The target is a MarR family transcriptional regulator.

Target sequence: MTNERLRLFQAVRLKGRAKADDLAAAAGLSGDAAAPILRDLQAAGHIEEARERLKLTPVGRIALEAELAEERDTVDRAALVAAYHEFDDHNNVLKALMTRWQLKDESTPNDHTDATYDGAVIDDLGVLDVAFAPLLQRFVDLAPRLGHYPAKFARALQLIREGDHSWFARPLADSYHTVWFELHEELIGLAGLTRADEAAAGRAL

Starting nanobody binder, numbered sequentially along the chain: QLQLVESGGGLVQAGGSMRLSCAASRNIYFYTIGWHRQAPGKQRELVAKILLSQTTYADSVKGRFTISRDNTKNTVYLQMNSLKVEDTAVYYCAASNFNKEPEYWGQGTQVTVSS

A model of the two together, with the target as the first chain:
């Protein structure tokens, strides 16, 4: 509950431009819970609406960075950085799965007509999800604001297993890959790093 | 820090079968584990590798060799069937992070296929 506002504020940044309903879902909130928060952020000049989508203002970006910095000061940095280095191994597995999802070999696009091939990739995503769960819980223990991420991964995996395989990597939705990318952004920020620094070190993809 | 120990090599008649094992000292879940071989006078070459359920084989062994893993034992296997004299080599188990060049190597096990 105390984290709901910062989750939603950060969701605006993570999505770039999004409708209110999408921001609510991204923050793990109902539309009713999100509406007054979004209204207050808009009234403070931190977000603005253009073409039915909300985005950060320059003032809002500065305000969000200040709030995220305050959160970072409450986190055990050494423990977070150690956990973040463990994340790198899981991230490399996820990237390998994304490659297999997109390409059946180095150059053949996966058209998703081979159910056996896709099923094997989905099963391996399940193995990753189970193996990653203890580390994800450590991140939530270190930074309680991240408490909505476990349910987001579970929901994406559930939808994949129910037959909607687009929830593996579908852009502009909270697919498994999108949620993973956003969590990675969260961890980089909490560790006091930048995406540019991580890309230079080969860890940001 | 990851240690790999091969076993299962030896002498076998052409057309025969043999199974190699690679036991790892810790969890191999996010490692690519591969079997490489080096025949006398030849360069070391990849035979097969496995990451999770994804397997890759050299053309020379496709259909004859099968790589598999048992995560509960941190062990990877190479089942070699329809062996040929040209399969004679020292077989090495190797592990890599990030699907790159192998970082950890076992000591190797000799496989000799007699005609």
């Amino acid at each position: 509950m105390t984290n709901e506002r910062l989750r939603l504020f950060q969701a605006v940044r993570l999505k770039g431009r999004a409708k209110a309903d999408d921001l609510a879902a991204a923050a793990g909130l109902s539309g009713d819970a999100a509406a007054p928060i979004l209204r207050d952020l808009q009234a403070a000049g931190h977000i603005e609406e253009a073409r039915e989508r909300l985005k950060l203002t320059p003032v809002g970006r500065i305000a969000l960075e200040a709030e995220l910095a305050e959160e970072r000061d409450t986190v055990d940095r050494a423990a977070l950085v150690a956990a973040y280095h463990e994340f790198d191994d899981h991230n490399n597995v996820l990237k390998a799965l994304m490659t297999r999802w997109q390409l059946k070999d180095e150059s053949t696009p996966n058209d998703h007509t081979d159910a056996t091939y896709d099923g094997a990739v989905i099963d391996d995503l399940g193995v990753l999800d189970v193996a990653f769960a203890p580390l994800l819980q450590r991140f939530v223990d270190l930074a309680p604001r991240l408490g909505h991420y476990p349910a987001k991964f579970a929901r994406a995996l559930q939808l994949i297993r129910e037959g909607d395989h687009s929830w593996f990597a579908r852009p502009l939705a909270d697919s498994y890959h999108t949620v993973w990318f956003e969590l990675h952004e969260e961890l980089i920020g909490l560790a006091g790093l930048t995406r540019a620094d991580e890309a230079a070190a080969g860890r940001a993809l | 820090q990851l240690q790999l120990v091969e076993s299962g090599g030896g002498l076998v008649q052409a057309g025969g079968s043999m199974r190699l094992s690679c036991a790892a000292s810790r969890n191999i879940y996010f490692y690519t584990i591969g079997w490489h071989r080096q025949a006398p006078g030849k360069q070391r070459e990849l035979v097969a590798k496995i990451l999770l359920s994804q397997t890759t084989y050299a053309d020379s062994v496709k259909g004859r060799f099968t790589i598999s893993r048992d995560n509960t034992k941190n062990t990877v296997y190479l089942q070699m069937n329809s062996l040929k004299v040209e399969d004679t080599a020292v077989y090495y188990c190797a592990a890599s992070n990030f699907n790159k060049e192998p970082e950890y190597w076992g000591q190797g096990t000799q496989v000799t296929v007699s005609s």

All structures and binding outcomes described here are computed predictions, not measurements.

Trial 1 makes the CDR1 mutations Tyr29→Trp/Phe30→Glu. Relative to the parent (the best design so far, here the starting one), this variant is predicted to bind about the same. The binder's Tyr29 lies against target Val93, Val127, Leu128 and Ala131, and tryptophan covers a similar patch, trading Val127 for His90. At position 30, a ring resting on target Asp89 becomes a carboxylate close to that like charge. The mutations may offset each other or both matter little, and neither is kept.

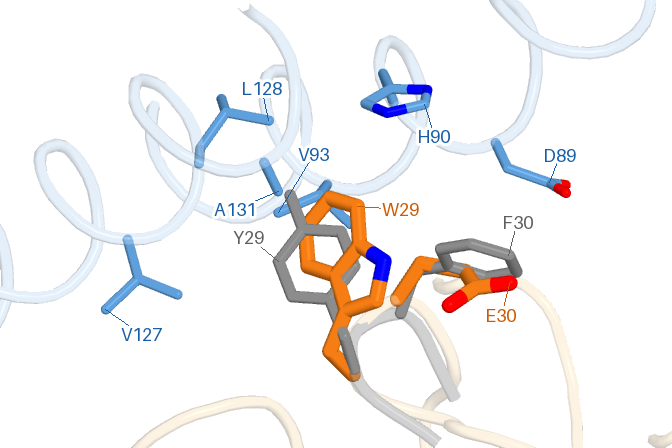
Tyr29→Trp/Phe30→Glu near target Asp89, His90, Val93 and Leu128, with old side chains gray, new ones orange and target residues blue. These views use one predicted model apiece and draw its polar contacts as dashes; some don't hold up in repeat predictions, and the text doesn't count them.

Trial 2 is Tyr29→Phe/Ser53→His, after which predicted binding is greatly reduced. In the parent, Ser53 of CDR2 hydrogen-bonds to target Arg100 and Asp124, and its backbone also bonds to Asp124. The variant cannot be placed reliably on the target. Replacing that serine seems more disruptive than removing the tyrosine hydroxyl, but this pair cannot separate the effects.

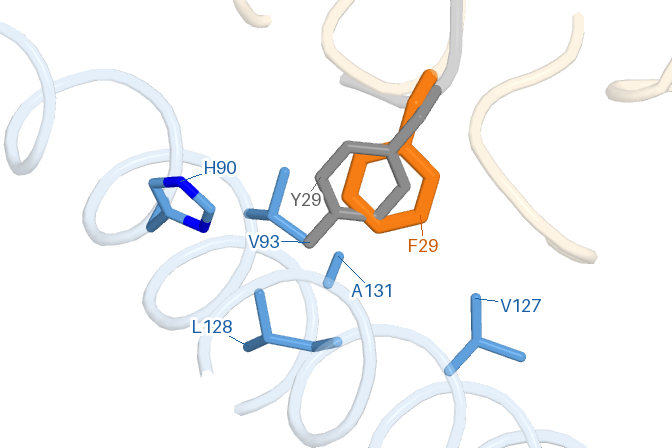
Tyr29→Phe beside target His90, Val93, Val127, Leu128 and Ala131.

Trial 3 examines Ser53→Thr, and modelled binding is sharply diminished by it. Threonine retains a hydroxyl that could in principle reach target Arg100 and Asp124, yet no dependable complex emerges. Its extra methyl group may crowd the site or turn the hydroxyl away from those partners.

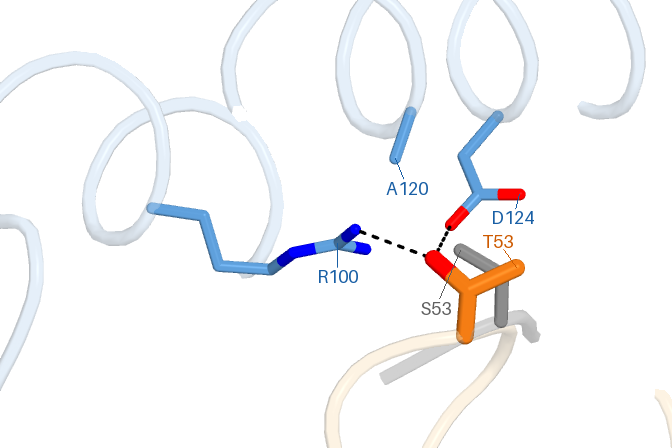
Ser53→Thr with target Arg100, Ala120 and Asp124.

When you put Ser53→Arg into the binder in trial 4, predicted affinity falls steeply. Arginine might pair with target Asp124, but it also brings a long, positive side chain toward target Arg100. The binding geometry is uncertain, so crowding and repulsion remain inferences.

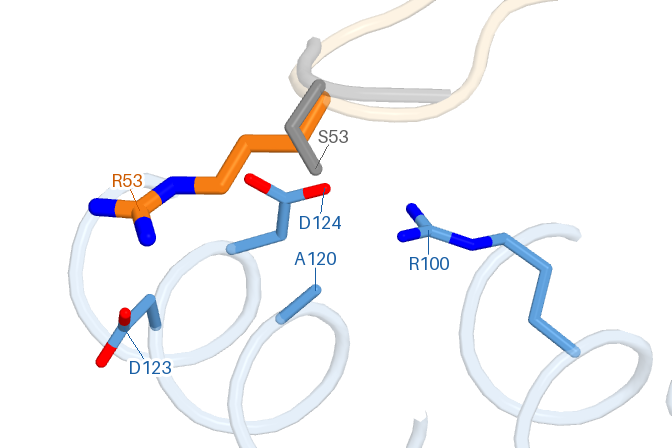
Ser53→Arg overlaid on the parent's pose, with target Arg100, Ala120, Asp123 and Asp124.

Were the binder to take on Ser53→Asp, as in trial 5, the expected result would be a large loss of binding. Again the model finds no convincing arrangement. Aspartate could attract target Arg100 but would face the like charge of Asp124. A small, neutral hydroxyl can both donate and accept hydrogen bonds, which may be why serine suits these oppositely charged neighbours. The starting design remains the parent.

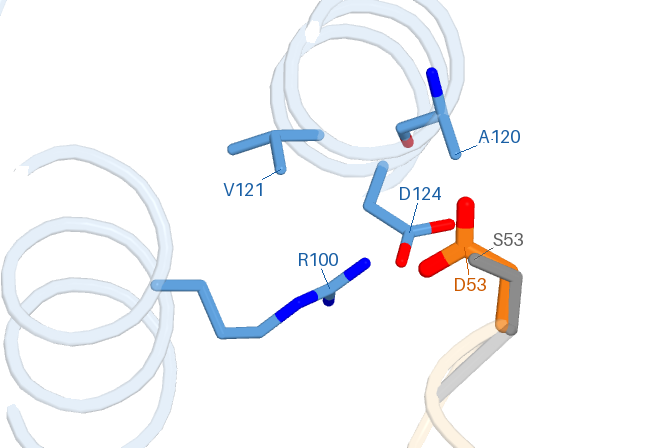
Ser53→Asp overlaid on the parent's pose, with target Arg100, Ala120, Val121 and Asp124.

Trial 6 turns to CDR3 with Phe98→Val, which is predicted to bind better than the parent. Phenylalanine rests against target Asn92, whereas valine touches both Asn92 and Val93. The shorter, branched side chain seems to sit more snugly on this helix, showing that a smaller residue can gain nonpolar contact. Val98 is carried forward.

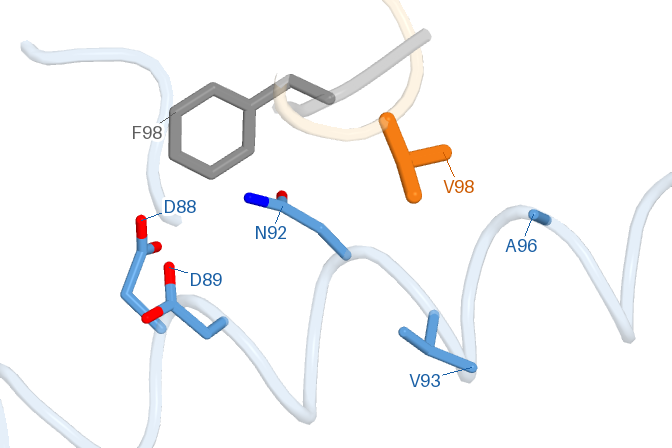
Phe98→Val with target Asp89, Asn92, Val93 and Ala96.

In trial 7, binding after Leu51→Ile is predicted to be reduced. Leu51 of CDR2 only grazes target Ala96 and Arg100, and isoleucine makes no consistent contact at all. The binder's Val98 also loses its hold on target Val93. Moving the branch closer to the backbone may shift how the loops sit, so a marginal residue could matter indirectly. Leu51 stays.

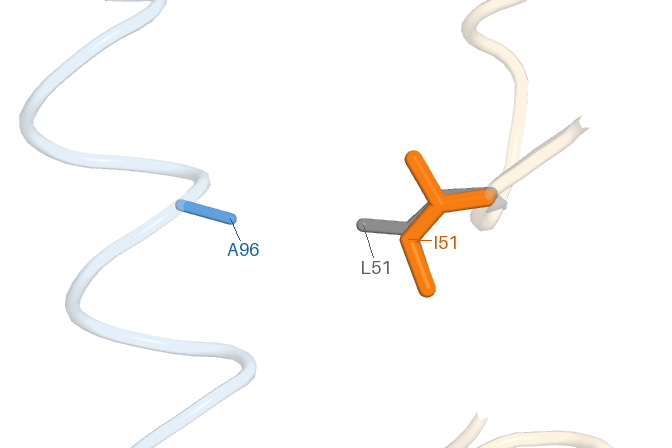
Leu51→Ile beside target Ala96.

Trial 8 examines Ser53→His alone, and computed binding is greatly diminished. No trustworthy pose results, plausibly because the imidazole ring cannot fit where serine bonds to target Arg100 and Asp124. This mutation could therefore account for the outcome of trial 2, although the effect of Tyr29→Phe remains unknown.

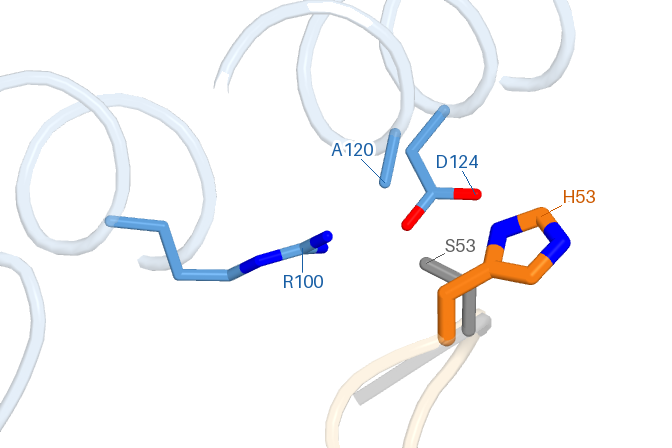
Ser53→His with target Arg100, Ala120 and Asp124.

When you put Phe30→Leu/Asn97→Lys into the binder in trial 9, predicted affinity rises. Leu30 lies against target Asp89 and His90, just as Phe30 does in this parent. In CDR3, Asn97 scarcely reaches target Asp89, while the longer, positive lysine rests against it and forms a salt bridge. That charge pair is an appealing explanation, but neither mutation is tested alone, so the credit belongs to the combination. Both enter the parent.

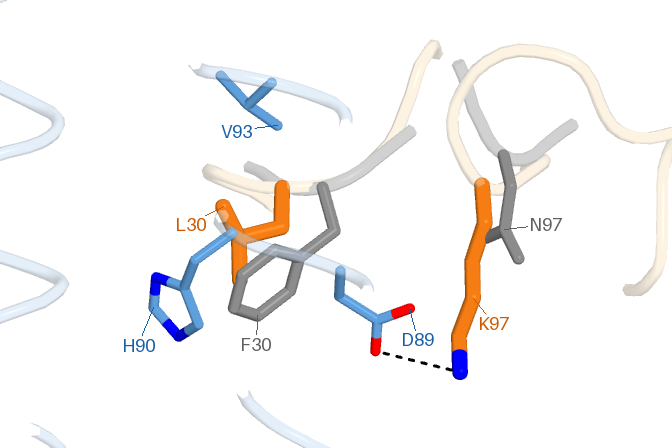
Phe30→Leu/Asn97→Lys with target Asp89, His90 and Val93.

Were the binder to take on Val98→Ile, as in trial 10, the expected result would be essentially no change in binding. Both side chains contact target Asn92 and Val93. The site appears to accept either branched aliphatic residue, with no new partner for the extra carbon. The parent keeps Val98.

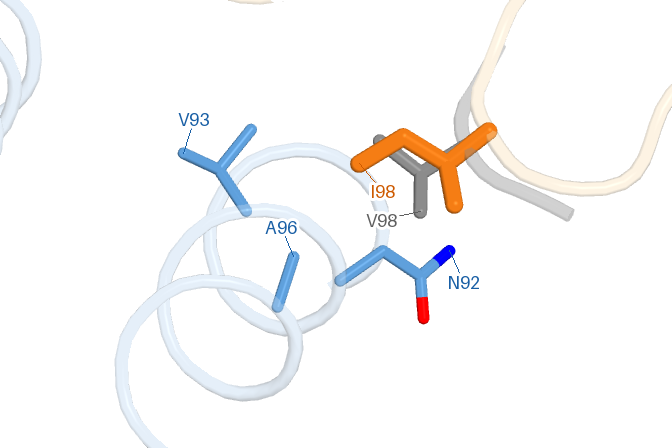
Val98→Ile with target Asn92, Val93 and Ala96.

Trial 11 makes Tyr29→Val, and relative to the parent it is predicted to bind better. Tyr29, despite its broad contact in the starting design, now only brushes target Val127. Valine settles against that residue, and the binder's Leu52 gains contact with target Val93. Since the large tryptophan brings no evident gain in its paired trial, one reading is that a compact side chain lets CDR1 and CDR2 fit this nonpolar patch more closely. Val29 is carried forward.

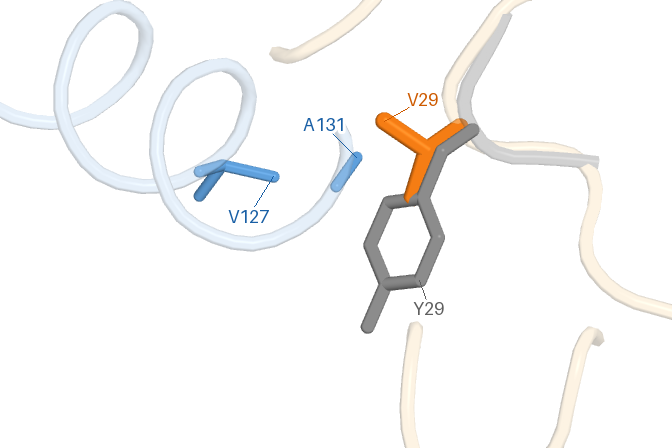
Tyr29→Val with target Val127 and Ala131.

In trial 12, modelled binding after Leu52→His is greatly reduced. Leu52 of CDR2 nestles among target Val93, Leu97, Asp124 and Val127, but histidine retains only Asp124. The binder's Leu30 also loses target Val93, which it touches in this parent. A flat, polar ring is apparently a poor substitute for leucine in this largely hydrophobic site, and Leu52 stays.

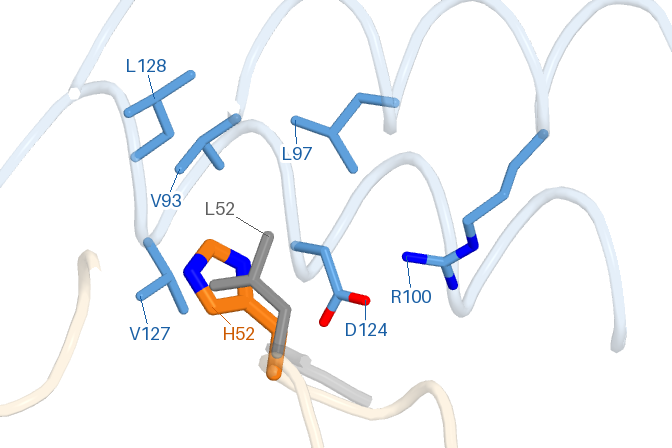
Leu52→His among target Val93, Leu97, Asp124 and Val127.

Trial 13 examines Leu30→Arg, and predicted binding is diminished by it. Leucine sits against target His90 and Val93, and arginine leaves these to lie along target Asp89 and form a salt bridge. The binder's Val29 also picks up target Leu128. These gains seem not to repay the lost packing, perhaps because the parent's Lys97 already pairs with Asp89 and exposed charges must compete with water. Leu30 is retained.

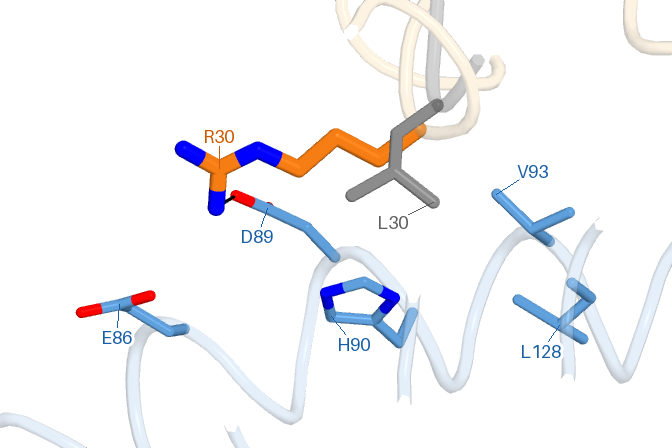
Leu30→Arg with target Asp89, His90, Val93 and Leu128.

When you put Leu52→Ile/Ser53→Asp into the binder in trial 14, computed affinity drops sharply. The pair alters both the leucine that meets target Val93, Leu97 and Val127 and the serine that bonds to Arg100 and Asp124, leaving no reliable placement. Ser53→Asp alone has a similar effect in trial 5, so little can be concluded about isoleucine.

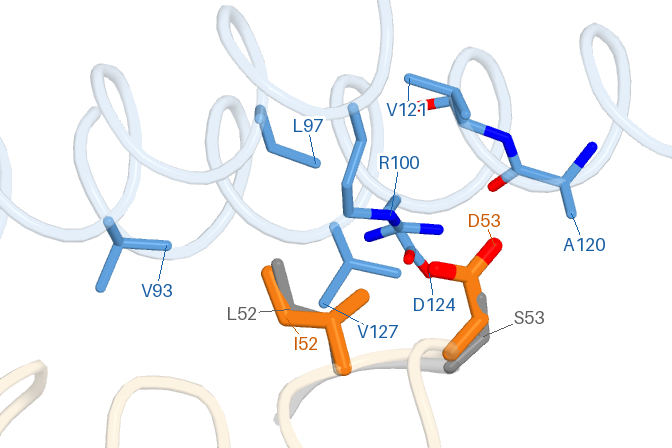
Leu52→Ile/Ser53→Asp overlaid on the parent's pose, with target Val93, Leu97, Arg100, Asp124 and Val127.

Were the binder to take on Leu52→Lys/Lys97→Arg, as in trial 15, the predicted result would be a severe loss of binding. The complex is too uncertain to read new contacts from. Arginine could in principle preserve the salt bridge to target Asp89, whereas lysine brings a charge to where leucine meets target Val93, Leu97 and Val127. Position 52 is the likelier cause, in line with trial 12, though it is not isolated here. Neither mutation is kept.

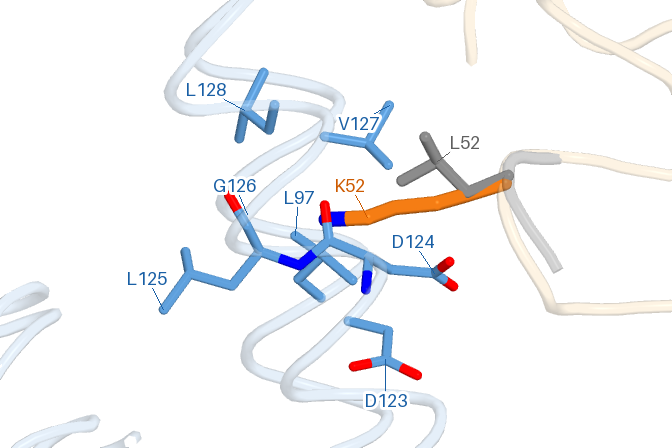
Leu52→Lys overlaid on the parent's pose, with target Leu97, Asp124, Val127 and Leu128.

The best design overall is that of trial 11, which carries Tyr29→Val/Phe30→Leu/Asn97→Lys/Phe98→Val. It is predicted to bind far better than the starting design, and its interface is modelled with confidence.

Final sequence: QLQLVESGGGLVQAGGSMRLSCAASRNIVLYTIGWHRQAPGKQRELVAKILLSQTTYADSVKGRFTISRDNTKNTVYLQMNSLKVEDTAVYYCAASKVNKEPEYWGQGTQVTVSS

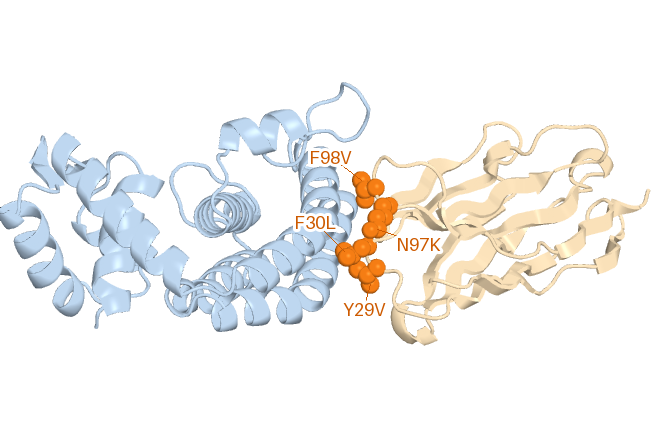
The whole final complex, with the target pale blue, the binder pale orange and the side chains that differ from the start as orange spheres.

On this helical surface, the predictions favor a binder anchored by CDR2. Leu52 supplies an aliphatic side chain for target Val93, Leu97 and Val127, while Ser53 offers a small hydroxyl to target Arg100 and Asp124. The binder's Gln54 also leans on Arg100 but is never varied, and leucine is preferred to isoleucine at position 51.

Around that anchor, they favor modest aliphatic side chains in the binder: Val29 against target Val127, Leu30 against His90 and Val93, and valine or isoleucine at 98 against Asn92 and Val93. Lys97, favored in combination with Leu30, provides a positive partner for target Asp89.

The predictions argue most strongly against enlarging or charging binder position 53, where even threonine is not tolerated, and against polar or charged residues at 52. They also disfavor giving up the packing at position 30 for another salt bridge to target Asp89.